# A nanobody against a Hymenobacter TonB domain protein

The target is the TonB family C-terminal domain-containing protein from Hymenobacter arizonensis.

Target sequence: MPQRSDGGGKGVDTKKVYDIVELMPALPNGNGGQAISTAIQQALVLPNGEKAEGRAQVEFVVDRKGRVRDVKVLQAPSPGVGKALLAAVAKLPHFTPGMQNGETTNVRIRPFVLLAPPR

Starting nanobody, numbered sequentially along the chain: QVQLQESGGGLVQAGSSLRLACAATGSTSNIVNMGWYRQAPGKQRGMVAIITSDGTTYYADSVKGRFTISRDNAKNTVYLQMNSLKPEDTATYYCHADVSYGGYWYYGADEYWGQGTQVTVSS

A model of the two together, with the target as the first chain:
């Protein structure tokens, strides 16, 4: 079950990792969660001439300073693409952290990445 | 809860066209992606085409240029136009949807699958 912050009170628990908060983490100048998936796709580098097709999903925490931690691959077409996804996430710029009642929070997100260029 | 129903499969000769449809019912407002996967006997299920809620499309290399995915938002229906069919396109085609968890799609999604529709392409 995803953890939600309470919408009232001051009691953000700075040690908890939340799944949903009032303002979710965002990339600088990004347009919502699709920007996160696009940024991972754009940072993806596969070995010479390899192609990947399908749906991949990664999970990571955006901490209270906007830094990424606890990265893992939930789904990938191959172990090699999985390794490339980890490297791509490591290249992301710092996020604007999630916010609840004016306080920064640790937030876990699970963006999926669609592999194959649009036609 | 989302339910997916495919239609439009059949037996056709190589070079022919078919159009698959997948109608979504239930709690459809949280659908983030819809698409088609296929599975031939003895093979793993593989992506064919995906369309996102903003209309962006993705295709497997094996179908690029021959297949087109489209969406009718009023009917919550996704179509796969399959042209220049080849015997290697023979498979069960499954509709798939990513449905956002709690309304926040990039934080996780539930997957839903249809029952599948058979496409058989004879040489």
């Amino acid at each position: 079950m995803p953890q939600r912050s309470d919408g009232g009170g001051k009691g953000v628990d700075t040690k908890k990792v939340y799944d949903i908060v009032e303002l979710m983490p965002a990339l600088p100048n990004g347009n919502g969660g699709q920007a996160i998936s696009t940024a991972i796709q754009q940072a993806l580098v596969l070995p010479n001439g390899e192609k990947a097709e399908g749906r991949a999903q990664v999970e990571f925490v955006v901490d209270r300073k906007g830094r990424v931690r606890d990265v893992k691959v939930l789904q990938a077409p191959s172990p090699g693409v999985g390794k490339a996804l980890l490297a791509a996430v490591a290249k992301l710029p710092h996020f604007t952290p999630g916010m609840q009642n004016g306080e920064t929070t640790n937030v876990r997100i699970r963006p999926f990445v669609l592999l194959a260029p649009p036609r | 809860q989302v339910q997916l129903q495919e239609s439009g499969g059949g037996l056709v000769q190589a070079g022919s066209s078919l159009r698959l449809a997948c109608a979504a019912t239930g709690s459809t407002s949280n659908i983030v992606n819809m698409g088609w996967y296929r599975q031939a006997p003895g093979k793993q299920r593989g992506m064919v085409a995906i369309i996102t809620s903003d209309g962006t499309t993705y295709y497997a290399d094996s179908v690029k240029g021959r297949f087109t995915i489209s969406r009718d938002n009023a009917k919550n229906t996704v179509y796969l136009q399959m042209n220049s069919l080849k015997p290697e396109d023979t498979a069960t085609y499954y509709c798939h949807a990513d449905v956002s968890y709690g309304g926040y799609w990039y934080y996780g999604a539930d997957e839903y699958w249809g029952q599948g529709t058979q496409v058989t392409v004879s040489s």

All structures and binding effects here are predictions from modelled interfaces, and none has been measured.

## CDR3, from its base to its tip

The first trial is D98E, and its predicted consequence for complex formation is a loss. In the parent, meaning the best design so far, D98 sits at the base of CDR3, where it forms a salt bridge with target R55 and lies against target F112. Glutamate keeps the charge but adds a methylene, and the variant has no reliable bound pose. Reach probably matters here as well as charge, and D98 stays.

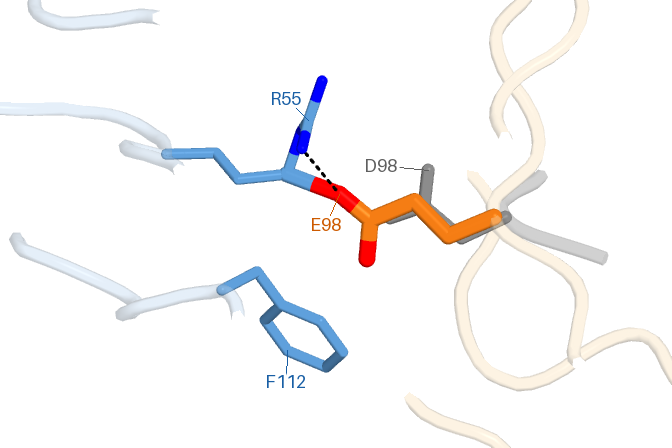
D98E beside target R55 and F112, with the old side chain gray, the new one orange and target residues blue. In every panel, a dashed line is a polar contact in that particular model; the description keeps to bonds found in a majority of the models.

Where Y106H + G108F is made, further along CDR3, predicted affinity climbs. H106 keeps the tyrosine's contact with target G33 and adds Q34. G108 only grazes target Q57 and R110, whereas F108 rests on target I20. Binder Y107 also gains target G32 and G33, although binder N33 leaves target F112 and binder D54 loses its hydrogen bond to target Q34. Covering an isoleucine with a ring is a plausible source of the gain, but neither mutation is tested alone. The pair becomes part of the parent.

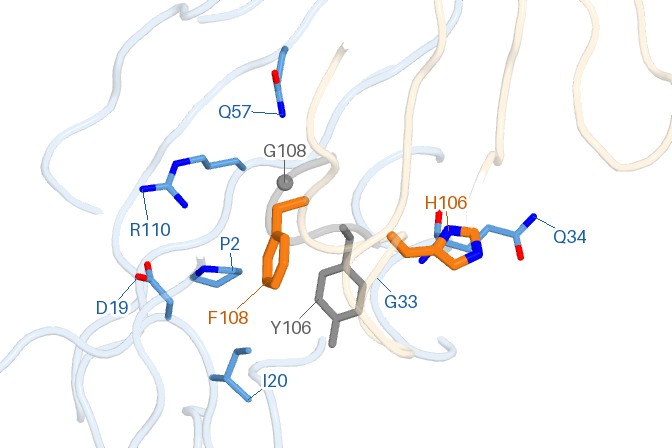
Y106H + G108F with target I20, G33, Q34, Q57 and R110.

Built from this parent, Y59W + H106T is predicted to be the weaker binder. Y59, in CDR2, has no consistent contact with the target, while H106 lies along target G33 and Q34. A short, branched threonine may cover that loop less well, but the variant cannot be placed with confidence, and the tryptophan could also be responsible. Neither is kept.

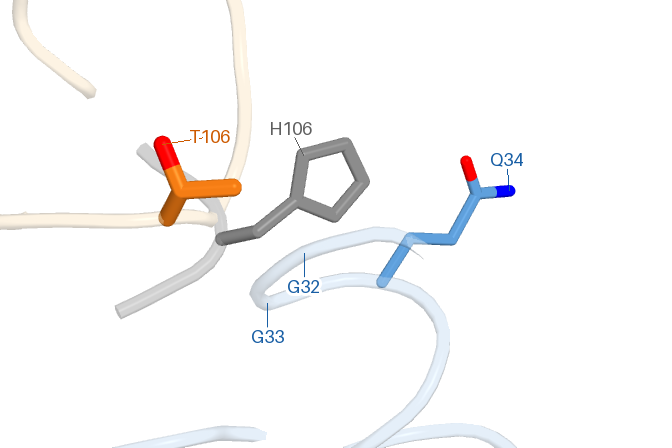
H106T beside target G32, G33 and Q34.

Relative to the parent, Y107A seems to strongly disfavor the modelled complex. Y107 nestles among target M24, G32, G33, I36 and I109, hydrogen-bonds to the backbone of target P25, and pairs its own backbone with that of target R110. Alanine can neither fill that space nor make the side-chain hydrogen bond, which probably explains why no convincing pose emerges. The parent is unchanged.

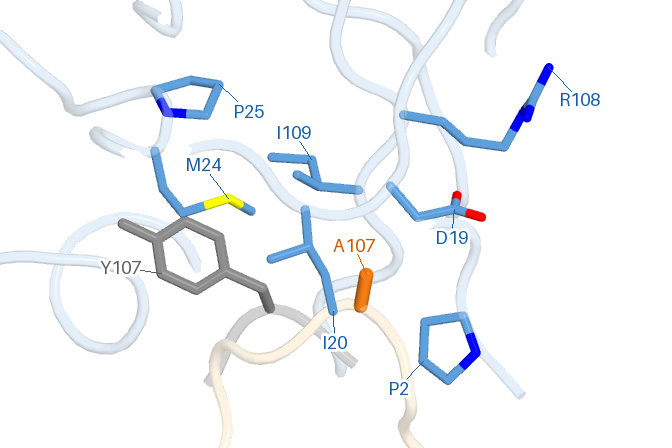
Y107A with target M24, P25, I109 and their neighbors.

As a result of D98Y + H106N, much predicted affinity is lost, and the pair is discarded. Tyrosine puts a bulky neutral ring where a carboxylate meets target R55, and asparagine offers target G33 and Q34 less surface than histidine. The missing salt bridge is a natural suspect, though with two mutations and an uncertain pose the blame cannot be assigned.

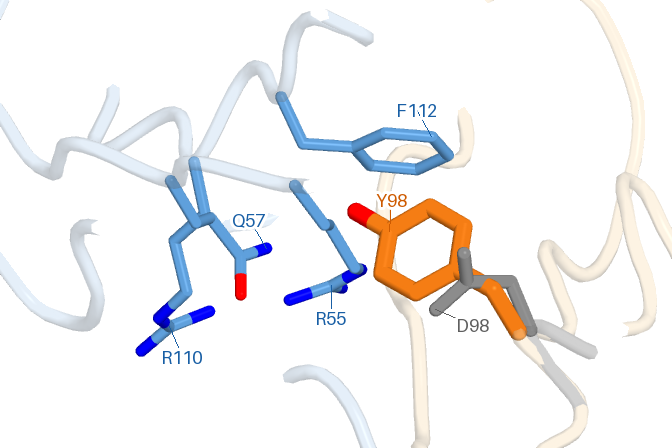
D98Y among target R55, Q57, R110 and F112.

## Around target F112 and R55

V32I, in CDR1, improves predicted binding. Valine only brushes target F112, while isoleucine, one carbon larger, settles against the ring. The likely benefit is snugger hydrophobic packing from a side chain that keeps valine's branching. I32 is carried forward.

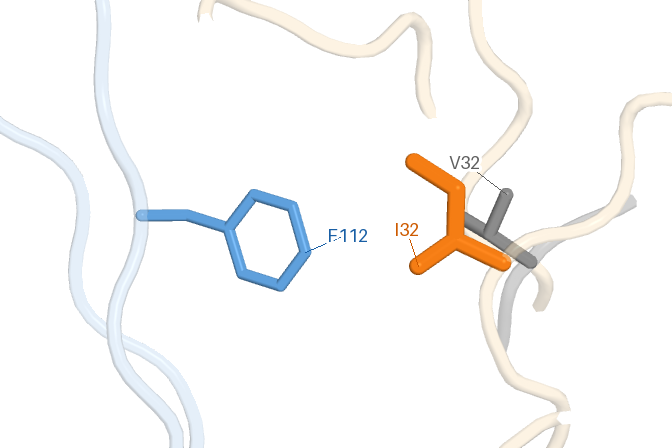
V32I next to target F112.

For E111Q, near the end of CDR3, the predicted consequence is a gain. Glutamate forms a salt bridge with target R55. Glutamine gives that up, but stays against the arginine and adds a hydrogen bond to target Q75. Since binder D98 already pairs with that arginine, a second acid may not repay the cost of shedding its water, and an amide can donate hydrogen bonds as well as accept them. Q111 joins the parent.

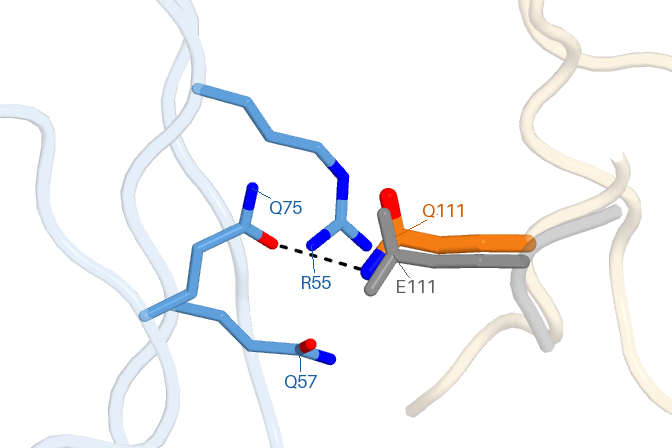
E111Q with target R55, Q57 and Q75.

## CDR3 across target I20 and M24

With D98E + F108L, predicted affinity falls steeply. In the parent, D98 still meets target R55 and F112, and F108 spans target P2, I20 and R110. The variant gives no trustworthy pose. D98E is already unfavorable alone in the starting design, and the larger drop here suggests that leucine also substitutes poorly for the broad ring, though the parents differ. Both mutations are dropped.

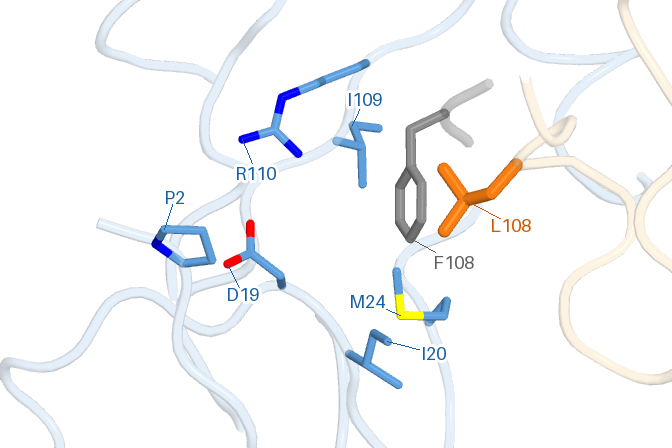
F108L among target P2, I20, M24, I109 and R110.

The Y101P variant is predicted to be neither stronger nor weaker than the parent. Y101 leans on target P2 and I20, and proline makes no lasting contact at all. Either that packing is worth little, or proline compensates by stiffening CDR3. The parent keeps its tyrosine.

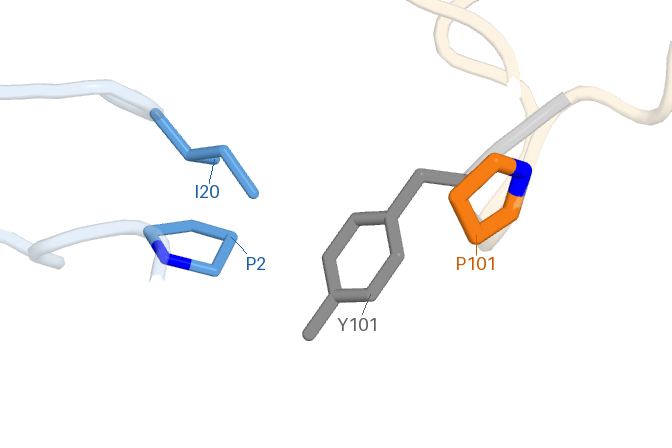
Y101P near target P2 and I20.

Compared with the parent, Y107P + A109L appears to make the computed complex far less favorable, and it is set aside. Proline removes the ring lodged among target M24, I36 and I109, and lacks the amide hydrogen that backbone pairing with target R110 may need. Leucine could also crowd target F112, where the small binder A109 fits. Without a dependable pose, both explanations remain inferences.

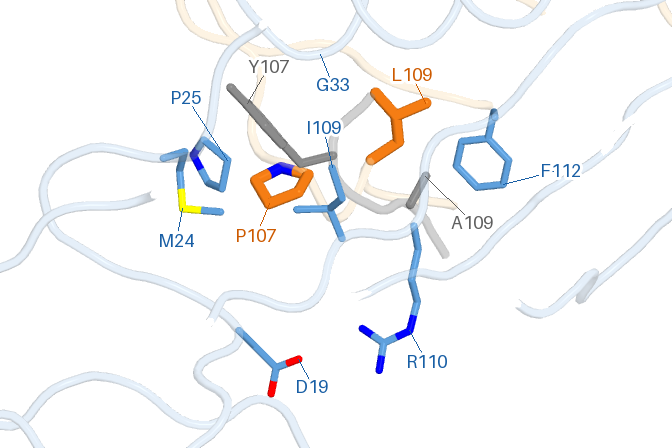
Y107P + A109L with target M24, P25, G33, I109, R110 and F112.

With T52E + Y104W, predicted affinity is neither gained nor lost. In CDR2, E52 rests against target L114, which threonine hardly reaches. In CDR3, W104 covers target I20 and M24 just as tyrosine does, while binder Y101 loses touch with target I20. Small gains and losses may cancel, and the parent stands.

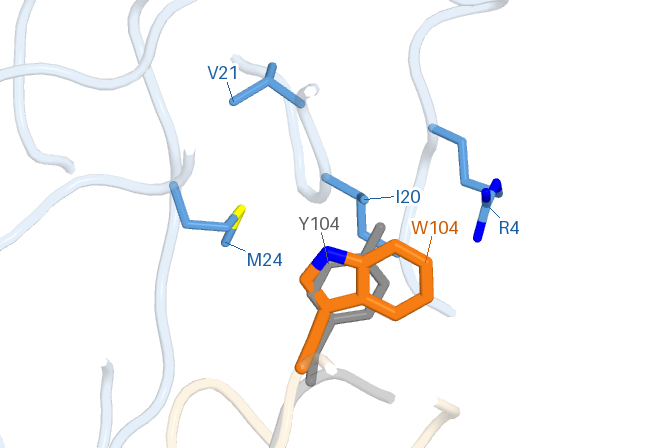
Y104W with target R4, I20, V21 and M24.

D98F + W105T greatly weakens predicted binding and is not retained. Phenylalanine cannot replace the salt bridge to target R55 and may be too large for the space beside target F112. W105 only skims target G33 and Q34 in this parent, so position 98 is the likelier cause. The variant has no well-defined pose, however, and threonine could also alter the loop's shape.

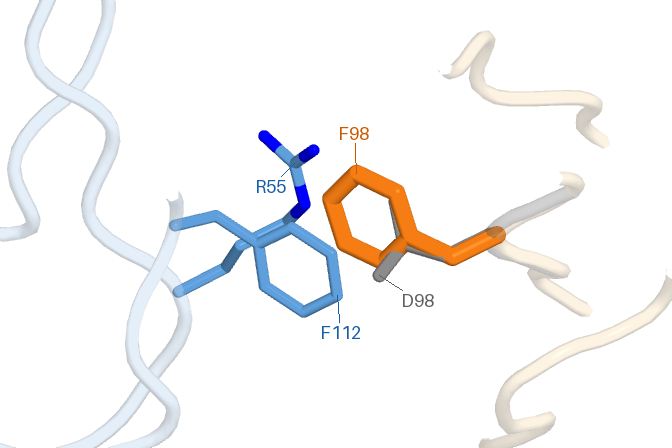
D98F beside target R55 and F112.

Next comes Y107A + F108P, whose predicted consequence is a large loss. It strips out adjacent rings, one seated among target M24, I36 and I109 and the other across target P2, I20 and R110, and no credible complex results. Y107A is very damaging by itself in an earlier parent, so it may be explanation enough, whatever proline does to the backbone. Neither goes forward.

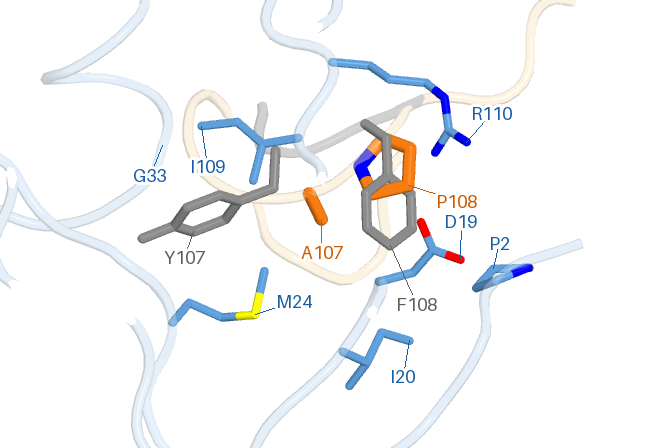
Y107A + F108P with target P2, I20, M24, G33, I109 and R110.

Where Y101N is made, modelled affinity slips, so tyrosine remains. Asparagine loses target I20 and keeps only a glancing contact with target P2. Yet proline gives up both contacts at no apparent cost, so lost packing alone does not explain this result. The two replacements may differ in how they shape the loop.

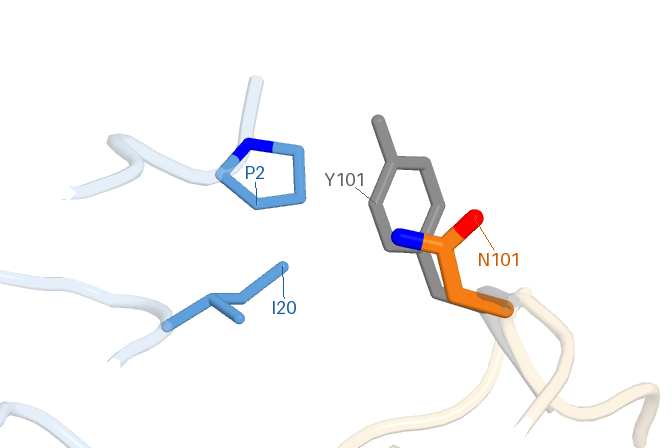
Y101N near target P2 and I20.

The Y104R variant is expected to bind more weakly than the parent. Arginine still lies over target I20 and M24 and even adds a hydrogen bond to the backbone of target V21. Meanwhile, binder Y101 comes away from target I20, and binder F108 from target R110. The first of those losses also occurs in the tolerated T52E + Y104W, so the second, or the cost of placing a charge on a hydrophobic patch, is the better explanation. Y104 stays.

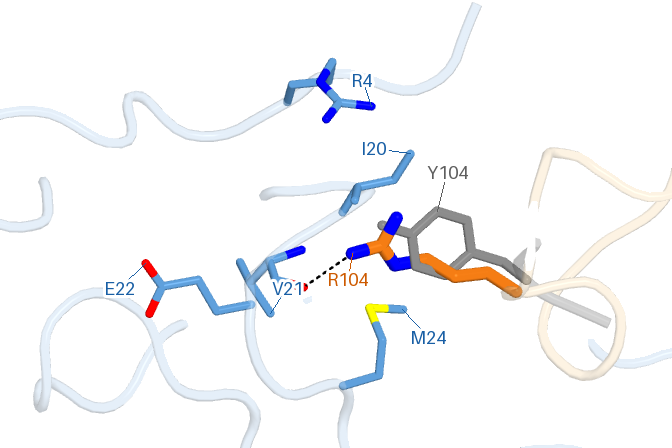
Y104R with target R4, I20, V21, E22 and M24.

## The target's G33 to S37 segment

Relative to the parent, W105H + Y107E seems to favor the modelled complex, and the binder shifts its pose. H105, like the tryptophan, makes only light contact, now with target M24, P25, A26 and G33. E107 gives up the tyrosine's contacts with target M24, P25 and I109, lies against target G33, Q34 and I36, and hydrogen-bonds to the backbone of target A35, I36 and S37. Those residues begin a helix, where free backbone NH groups suit a carboxylate. Glutamate thus appears to replace the tyrosine's anchorage with a helix cap, which alanine and proline cannot do, although its effect is not separated from that of W105H.

The change spreads through CDR3. The backbone partner of binder position 107 moves from target R110 to F112, binder Y101 hydrogen-bonds to the backbone of target R110, and binder H96 reaches target R55. In exchange, binder Y104 leaves target I20 and M24, binder H106 loses its packing against target G33, and binder D61 approaches the like-charged target E53. Both mutations are kept.

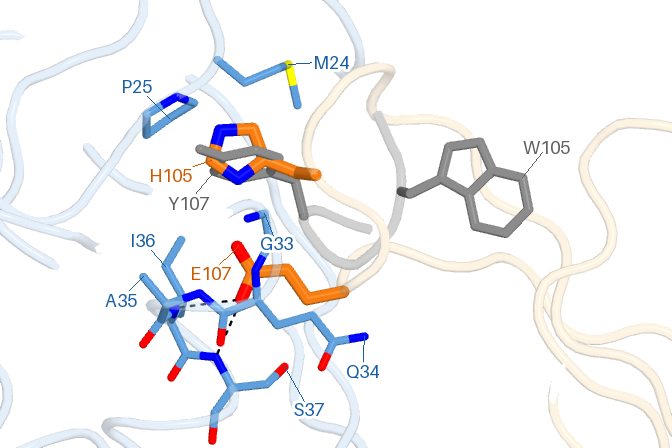
W105H + Y107E with target M24, P25 and G33 through S37.

## The interface as a whole

The best design carries V32I + W105H + Y106H + Y107E + G108F + E111Q. It is predicted to bind far better than the starting nanobody, with a confidently modelled interface.

Final sequence: QVQLQESGGGLVQAGSSLRLACAATGSTSNIINMGWYRQAPGKQRGMVAIITSDGTTYYADSVKGRFTISRDNAKNTVYLQMNSLKPEDTATYYCHADVSYGGYHHEFADQYWGQGTQVTVSS

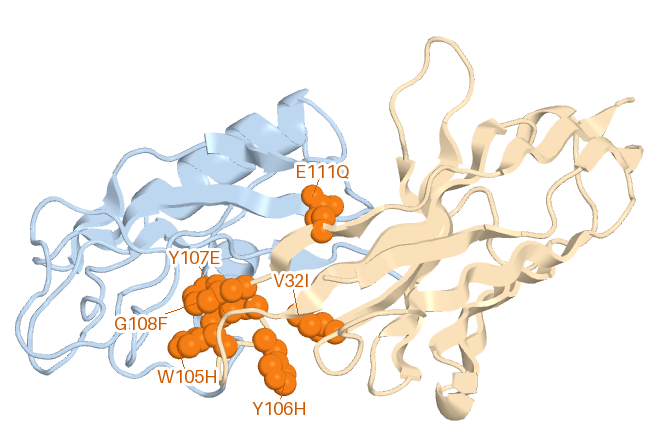
The final complex, with the target pale blue, the binder pale orange and side chains that differ from the start as orange spheres.

The predictions favor a binder that grips the target's strands around R55 and F112. That means a short acid at binder position 98 for the arginine, neutral glutamine at 111 beside it, and I32 and A109 against the phenylalanine. Binder I50 and Y58 extend the hydrophobic cover to target L114, though neither is varied.

Further along CDR3, the predictions favor an anchoring side chain at 107: tyrosine packed among target M24, I36 and I109 or, better still when paired with H105, glutamate capping the target helix. In that arrangement, binder F108 covers target M24, I36, I109 and P111, so the hydrophobic patch still receives a ring. Binder H106 pairs its backbone with target G33, and binder D110 forms a salt bridge with target R110.

The changes to avoid, by the same predictions, are lengthening D98, cutting position 107 down to alanine, and placing asparagine at 101 or arginine at 104, all tested before the pose shifts. Aromatics at 98 and prolines at 107 or 108 also look unfavorable, although they appear only alongside other mutations.